The surface this nanobody covers on its target, an AlpA family transcriptional regulator from Gammaproteobacteria, is made of helices, neighbouring loops and the C-terminal tail. Every structure and outcome described here is computed by a predictive model rather than measured.

The target sequence is: MTTTNFPTPIDRVLSLDEVAAILGRSKKTLWRFYAKEKIIPEPLKVNGRAIGYRQSAVESILRSFEGEE

The starting nanobody is: EVQLLESGGGEVQPGGSLRLSCAASGFTIDNKNMSWYRQAPGKQREWVSTIISEDLISYAESVKGRFTISRDNAKNTLYLQMSSLRAEDTAVYYCAKLRSLSGRGLDDNGVPSYWGQGTLVTVKP

A model of the two together, with the target as the first chain:
Amino acid sequence: MTTTNFPTPIDRVLSLDEVAAILGRSKKTLWRFYAKEKIIPEPLKVNGRAIGYRQSAVESILRSFEGEE
Amino acid sequence: EVQLLESGGGEVQPGGSLRLSCAASGFTIDNKNMSWYRQAPGKQREWVSTIISEDLISYAESVKGRFTISRDNAKNTLYLQMSSLRAEDTAVYYCAKLRSLSGRGLDDNGVPSYWGQGTLVTVKP
Repeated sequence: MTTTNFPTPIDRVLSLDEVAAILGRSKKTLWRFYAKEKIIPEPLKVNGRAIGYRQSAVESILRSFEGEE
Repeated sequence: EVQLLESGGGEVQPGGSLRLSCAASGFTIDNKNMSWYRQAPGKQREWVSTIISEDLISYAESVKGRFTISRDNAKNTLYLQMSSLRAEDTAVYYCAKLRSLSGRGLDDNGVPSYWGQGTLVTVKP
């Protein structure tokens, strides 16, 4: 096993394609979630262009989608 | 069963402050996608704020810098701290909980499934 990380992992920015795949949704559904339904925050932007979400944010989003009984 | 009960509304002068509360029952509020919405007289319901985690909070542009969403997991209660209130903030405010999406594996609406009854905030002209 290769472990060359710092003690705290880098919280990299996942692309919208990666986030959609992780959530098991299309990018169109992801856009609807943040732009129309407002059930997740807007993605990080550079020069007004959406670039993605921090990995930690995606993990929180996944937890928030989990069912209760 | 999931229940949400808002409180803390009332009349306030422009520039004033109020804190709204939403007591939740039937589920634990921790790590849940929770939101505030509002509906002004004669208008459609509009989104105000969402909290997913302490580090993942969003606000409508019209309230940024003036409203703060938070929750107290020990009291199972969601809050909306409102300050610098304006006449356009007059509305019935609703607490909302998103239903689970992962348990269904669905391409659904994503619209919150559970709503409170609302609490009226009136900002005097």

Residues are numbered sequentially along each chain and belong to the binder unless called the target's. Each candidate is compared with its parent, the best design so far.

Is Asn33Ser an upgrade over the starting design for binding? No, it is predicted to be a sideways move, and the parent stays. Serine preserves this CDR1 position's hydrogen bond to the backbone of target Ile39. Elsewhere, Ile52 gains contact with target Ser64, while Leu98 loses its packing and Leu101 its backbone hydrogen bond with target Phe65.

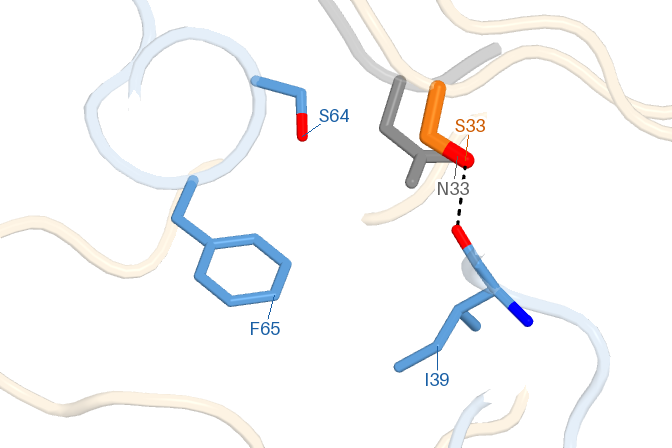
Asn33Ser is shown with the old side chain gray, the new one orange, and target Ile39, Ser64 and Phe65 blue. These views use one predicted model apiece and draw its polar contacts as dashes; some don't hold up in repeat predictions, and the text doesn't count them.

Does Thr50Trp/Leu56His undermine what the parent does well? Yes, predicted binding suffers, and the pair is dropped. In the parent's CDR2, Thr50 hydrogen-bonds to the backbone of target Lys38, and Leu56 rests against target Pro41, Ala57 and Ile61. The candidate cannot be placed reliably, and either tryptophan's bulk or histidine's polarity could be responsible.

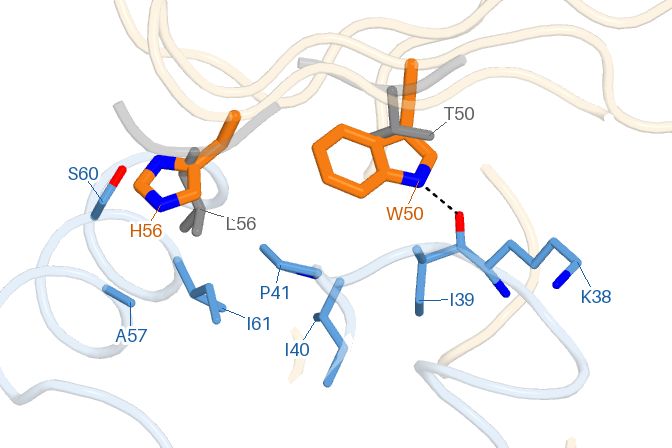
Thr50Trp/Leu56His is shown with target Lys38, Pro41, Ala57 and Ile61.

Does Asn109Ile strengthen binding? Yes, modelled binding improves, and this candidate becomes the parent. Asn109 in CDR3 has no consistent partner, whereas Ile109 hydrogen-bonds through its backbone to target Arg32. Asp107 also gains a hydrogen bond to target Thr29, though Leu56 leaves target Pro41. Since neither new bond uses the isoleucine side chain, the benefit may come from how the loop sits.

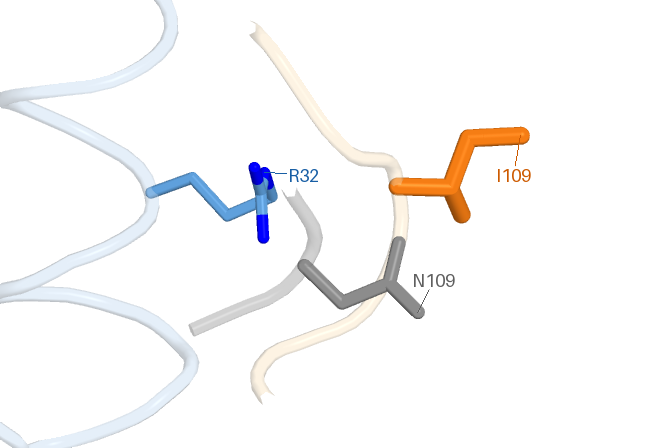
Asn109Ile is shown with target Arg32, the old binder laid onto the new pose.

Is Leu106Ser/Val111Pro an upgrade? No, it is a large predicted downgrade and is discarded. In the parent, the Leu106 backbone hydrogen-bonds to target Arg25, and Val111 nestles against target Phe33, Glu37 and Ile39. No dependable complex emerges for the candidate. Proline could distort CDR3, but this pair alone cannot assign the blame.

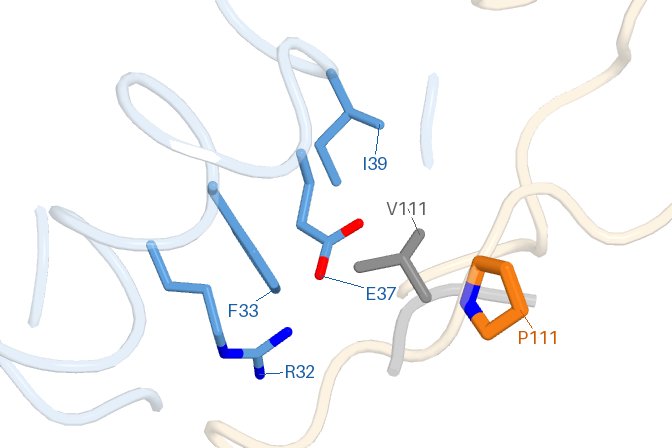
Val111Pro is shown with target Phe33, Glu37 and Ile39, the variant laid onto the earlier pose.

Does Lys32Arg undermine the parent's hold on the target? Yes, severely in the prediction, so lysine stays. Lys32 only grazes target Ser64, Gly67 and Glu68, and arginine keeps its charge, yet the candidate's placement becomes uncertain. These light contacts do not explain the loss.

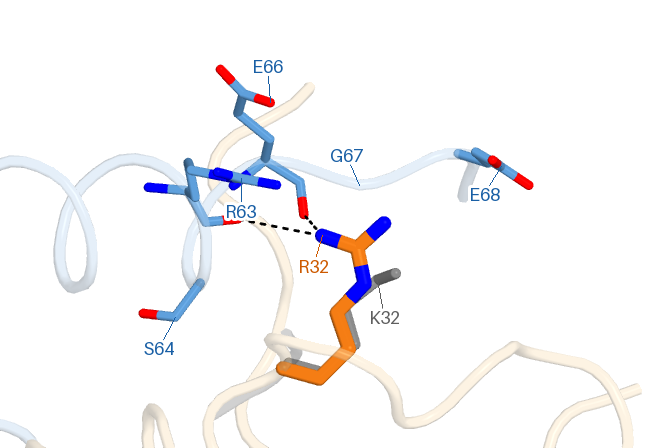
Lys32Arg is shown with target Ser64, Gly67 and Glu68.

Does Thr50Tyr/Ser100Thr strengthen binding? No, binding is expected to be far weaker, and the parent stands. Thr50 and Ser100 hydrogen-bond to the target backbone at Lys38 and Phe65, respectively, and the candidate has no trustworthy pose. This second setback with an aromatic residue at position 50 suggests limited room there, although neither candidate isolates that substitution.

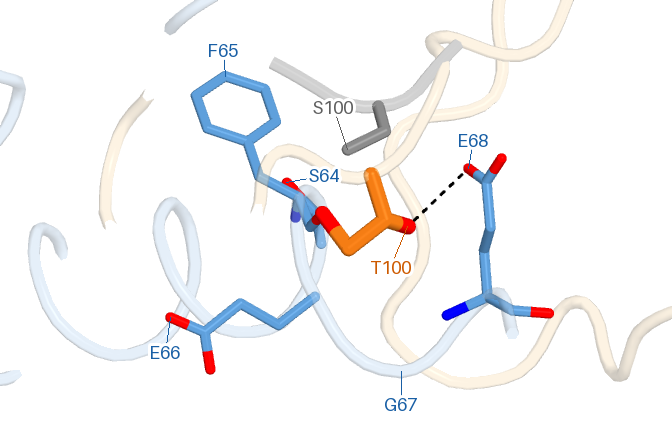
Ser100Thr is shown with target Phe65, Glu66 and Gly67.

Is Asp107Gln an upgrade? No, it is a steep computed downgrade, so aspartate stays. Asp107 hydrogen-bonds to target Thr29 and the backbone of target Ser26. Glutamine is longer and neutral, and may not reproduce that geometry, though there is no reliable structure to check.

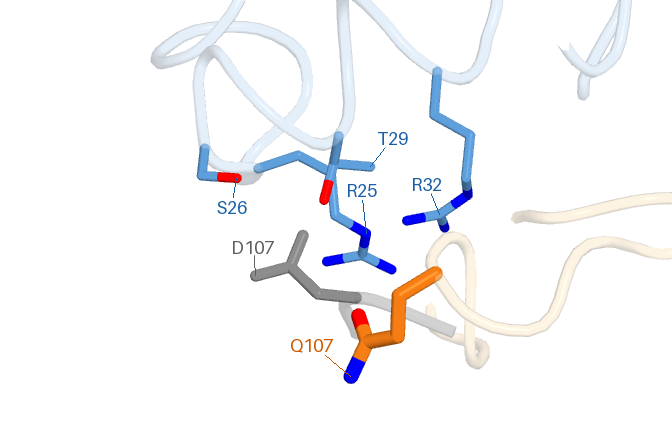
Asp107Gln is shown with target Arg25, Ser26, Thr29 and Arg32.

Does Asn31Tyr undermine what the parent achieves? Yes, predicted binding falls sharply, and the substitution is rejected. Asn31 in CDR1 only brushes target Arg63 and Ser64, and the candidate finds no convincing placement. A large ring might crowd this spot, but the contacts leave the cause open.

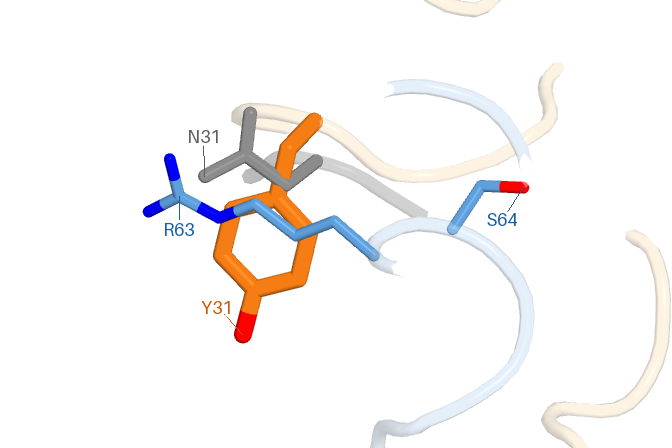
Asn31Tyr is shown with target Arg63 and Ser64.

Does Ile109Trp strengthen binding? No, modelled binding stays about the same, and isoleucine is retained. Tryptophan makes no lasting target contact, and the backbone hydrogen bond to target Arg32 disappears. That bond therefore seems dispensable here.

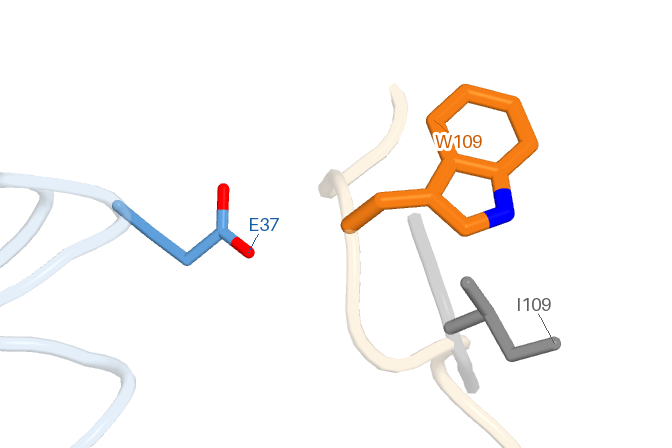
Ile109Trp is shown with target Glu37, the old binder laid onto the new pose.

Is Val111Pro alone an upgrade? No, it is a large predicted downgrade, and valine stays. Val111 lies against target Phe33, Glu37 and Ile39, while the proline variant cannot be positioned with confidence. Proline restricts the backbone and removes its amide hydrogen, which may spoil that fit. It could account for the earlier pair's loss without Leu106Ser.

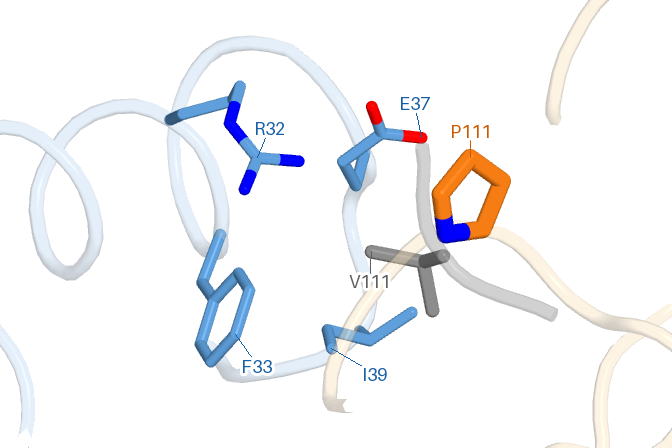
Val111Pro is laid onto the earlier pose beside target Arg32, Phe33, Glu37 and Ile39.

Does Ser113Phe undermine the parent's interface? No, it is predicted to build on it, and the candidate becomes the parent. Ser113 has no stable target contact, whereas phenylalanine packs against target Ile39. The ring probably extends the nonpolar cover that Val111 already gives this residue.

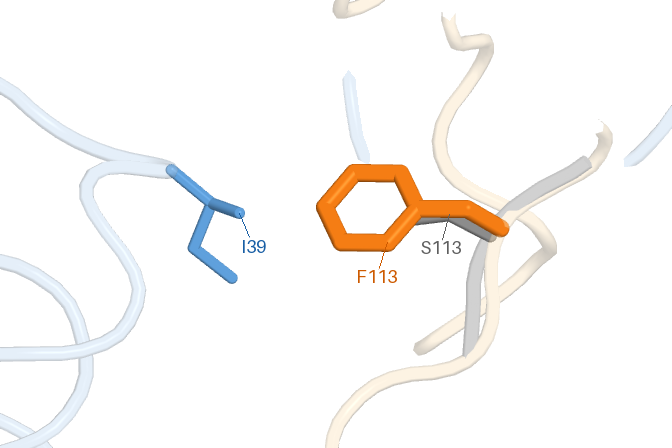
Ser113Phe is shown with target Ile39.

Does Val111Gln/Phe113Met strengthen binding? No, computed binding is far weaker, and neither substitution is kept. Glutamine trades valine's packing against target Phe33, Glu37 and Ile39 for a glancing contact with that glutamate, and methionine loses the ring's contact with target Ile39. Hydrogen bonds from Asn33, Tyr37 and Asp107 to target Ser64, Glu37 and Thr29, respectively, also vanish. Disturbing this nonpolar patch appears to loosen the wider interface.

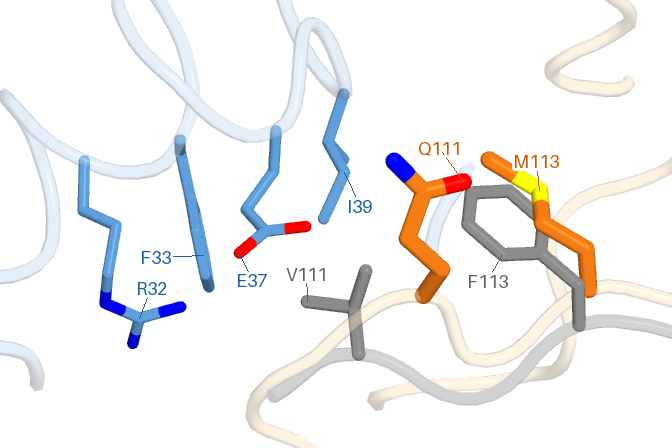
Val111Gln/Phe113Met is shown with target Phe33, Glu37 and Ile39.

Is Ser100Asp/Gly105Lys an upgrade? No, the prediction is a sideways move, and the parent stays. Ser100 only skims target Phe65, Glu66 and Gly67, while aspartate packs against target Gly67 and hydrogen-bonds to its backbone. Lysine lightly touches target Arg25, where glycine has no steady contact. Ile52 loses contact with target Ile40, perhaps offsetting these additions.

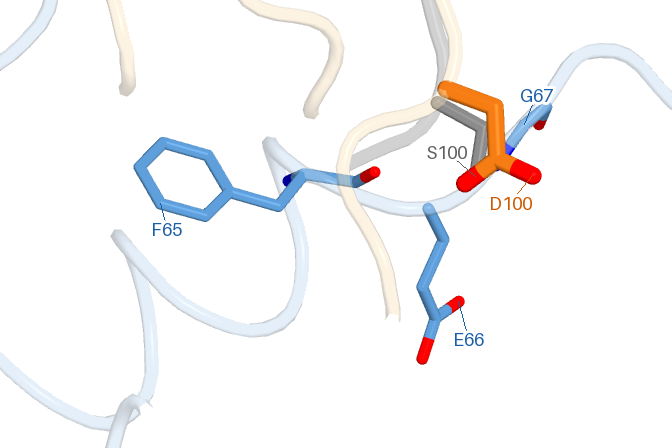
Ser100Asp is shown with target Phe65, Glu66 and Gly67.

Does Lys97Asn/Arg99Lys undermine what the parent does well? No, modelled binding improves, and both substitutions carry forward. Asn97 gives up lysine's salt bridge to target Glu68, and Lys99, like the arginine, only brushes the target's tail. However, Lys32 and Ser100 now pack against target Gly67, and Ser100 forms a backbone-to-backbone hydrogen bond with target Glu68, though Ile52 leaves target Ile40. A closer fit along the tail may outweigh the lost salt bridge, but neither substitution can be credited alone.

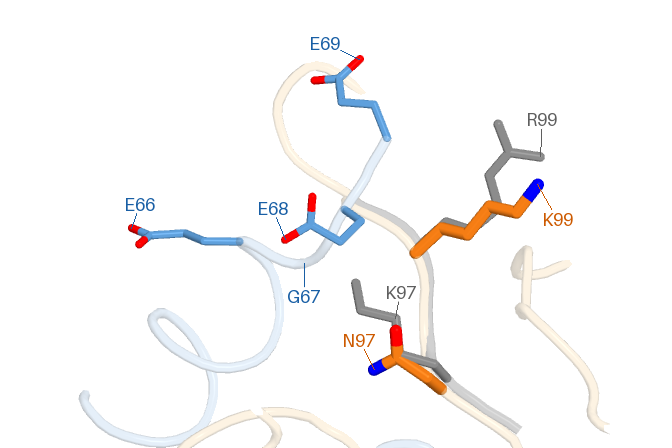
Lys97Asn/Arg99Lys is shown with target Gly67, Glu68 and Glu69.

Does Leu106Asn/Ile109Asp strengthen binding? No, expected binding is about the same, and the parent is kept. Position 106 makes only light contacts either way. Asp109 keeps the backbone hydrogen bond to target Arg32 and adds a salt bridge to target Arg25, but Asp108 loses its own bonds to both. The Gly103 and Asp107 backbones also pick up bonds to these arginines, so the result looks like an exchange of partners.

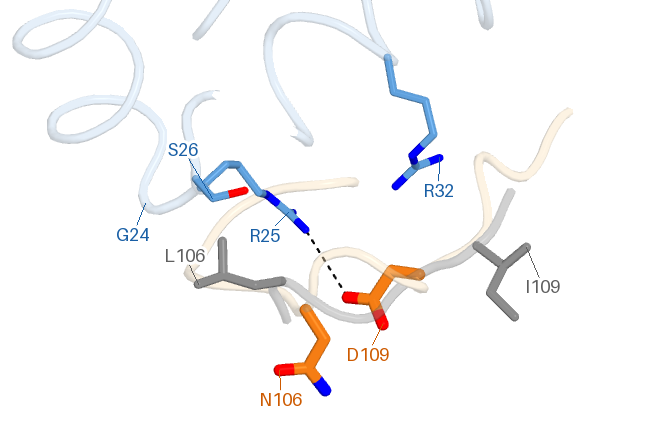
Leu106Asn/Ile109Asp is shown with target Arg25 and Arg32.

Is Asn33Phe/Ser100Tyr an upgrade? No, it is a major predicted downgrade and is set aside. Asn33 hydrogen-bonds to target Ser64 and the backbone of target Ile39, while Ser100 lies along the target's tail. Phenylalanine cannot make those side-chain bonds, and either ring might crowd the interface, but without a credible pose the cause is uncertain.

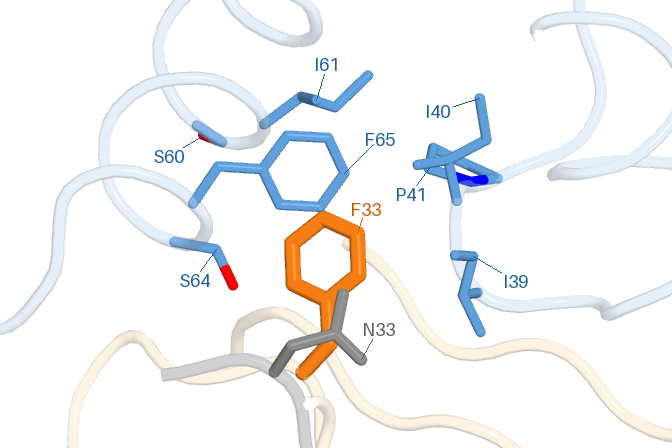
Asn33Phe is shown with target Ile39, Ser64 and Phe65.

Does Ser100Lys undermine the parent's binding? No, it keeps pace in the prediction, and serine stays. Lysine retains the packing against target Gly67 and Glu69 and the backbone hydrogen bond with target Glu68. It adds a salt bridge to target Glu69, which may be worth little at a chain end exposed to water.

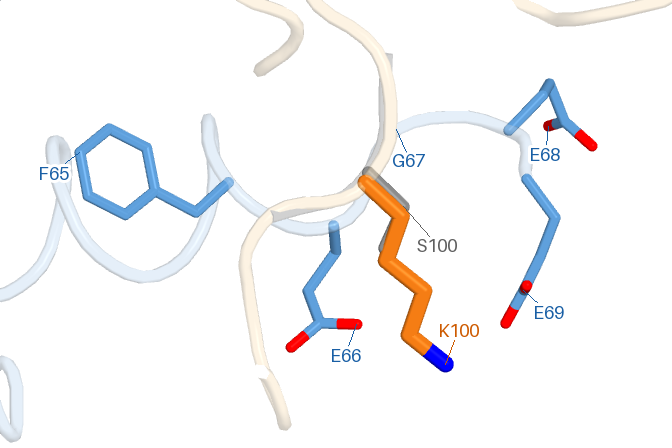
Ser100Lys is shown with target Gly67, Glu68 and Glu69.

The best design overall carries Lys97Asn/Arg99Lys/Asn109Ile/Ser113Phe. Its interface is modelled with confidence, and its predicted binding is far better than that of the start.

Its sequence is: EVQLLESGGGEVQPGGSLRLSCAASGFTIDNKNMSWYRQAPGKQREWVSTIISEDLISYAESVKGRFTISRDNAKNTLYLQMSSLRAEDTAVYYCANLKSLSGRGLDDIGVPFYWGQGTLVTVKP

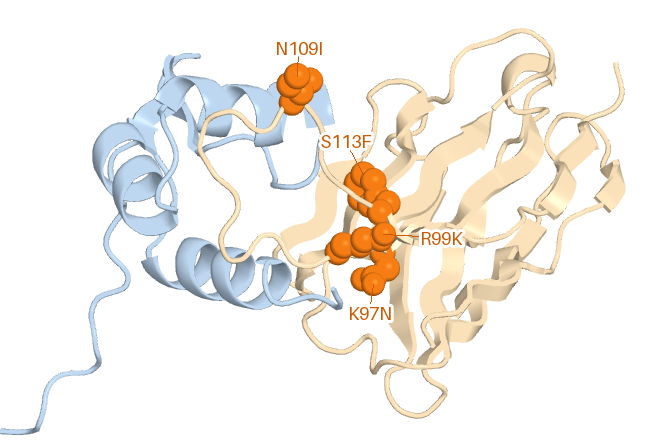
The whole final complex is shown with the target pale blue, the binder pale orange, and side chains that differ from the start as orange spheres.

Against this target, the predictions favor nonpolar side chains over target Phe33, Ile39 and Phe65, supplied by Leu98, Leu101, Val111 and Phe113, with Ile52 and Leu56 covering target Ala57, Ser60 and Ile61. They favor small polar residues at binder positions 33 and 50 to bond with the target backbone, and aspartate at 107, with an acidic neighbour facing target Arg25. Along the target's acidic tail, a close backbone fit seems to count for more than salt bridges, and binder positions 100 and 109 each tolerate several side chains.

The predictions disfavor proline at binder position 111, glutamine at 107, tyrosine at 31 and arginine at 32. Aromatic residues at 33 or 50 and glutamine at 111 also look risky, although that evidence comes only from paired substitutions.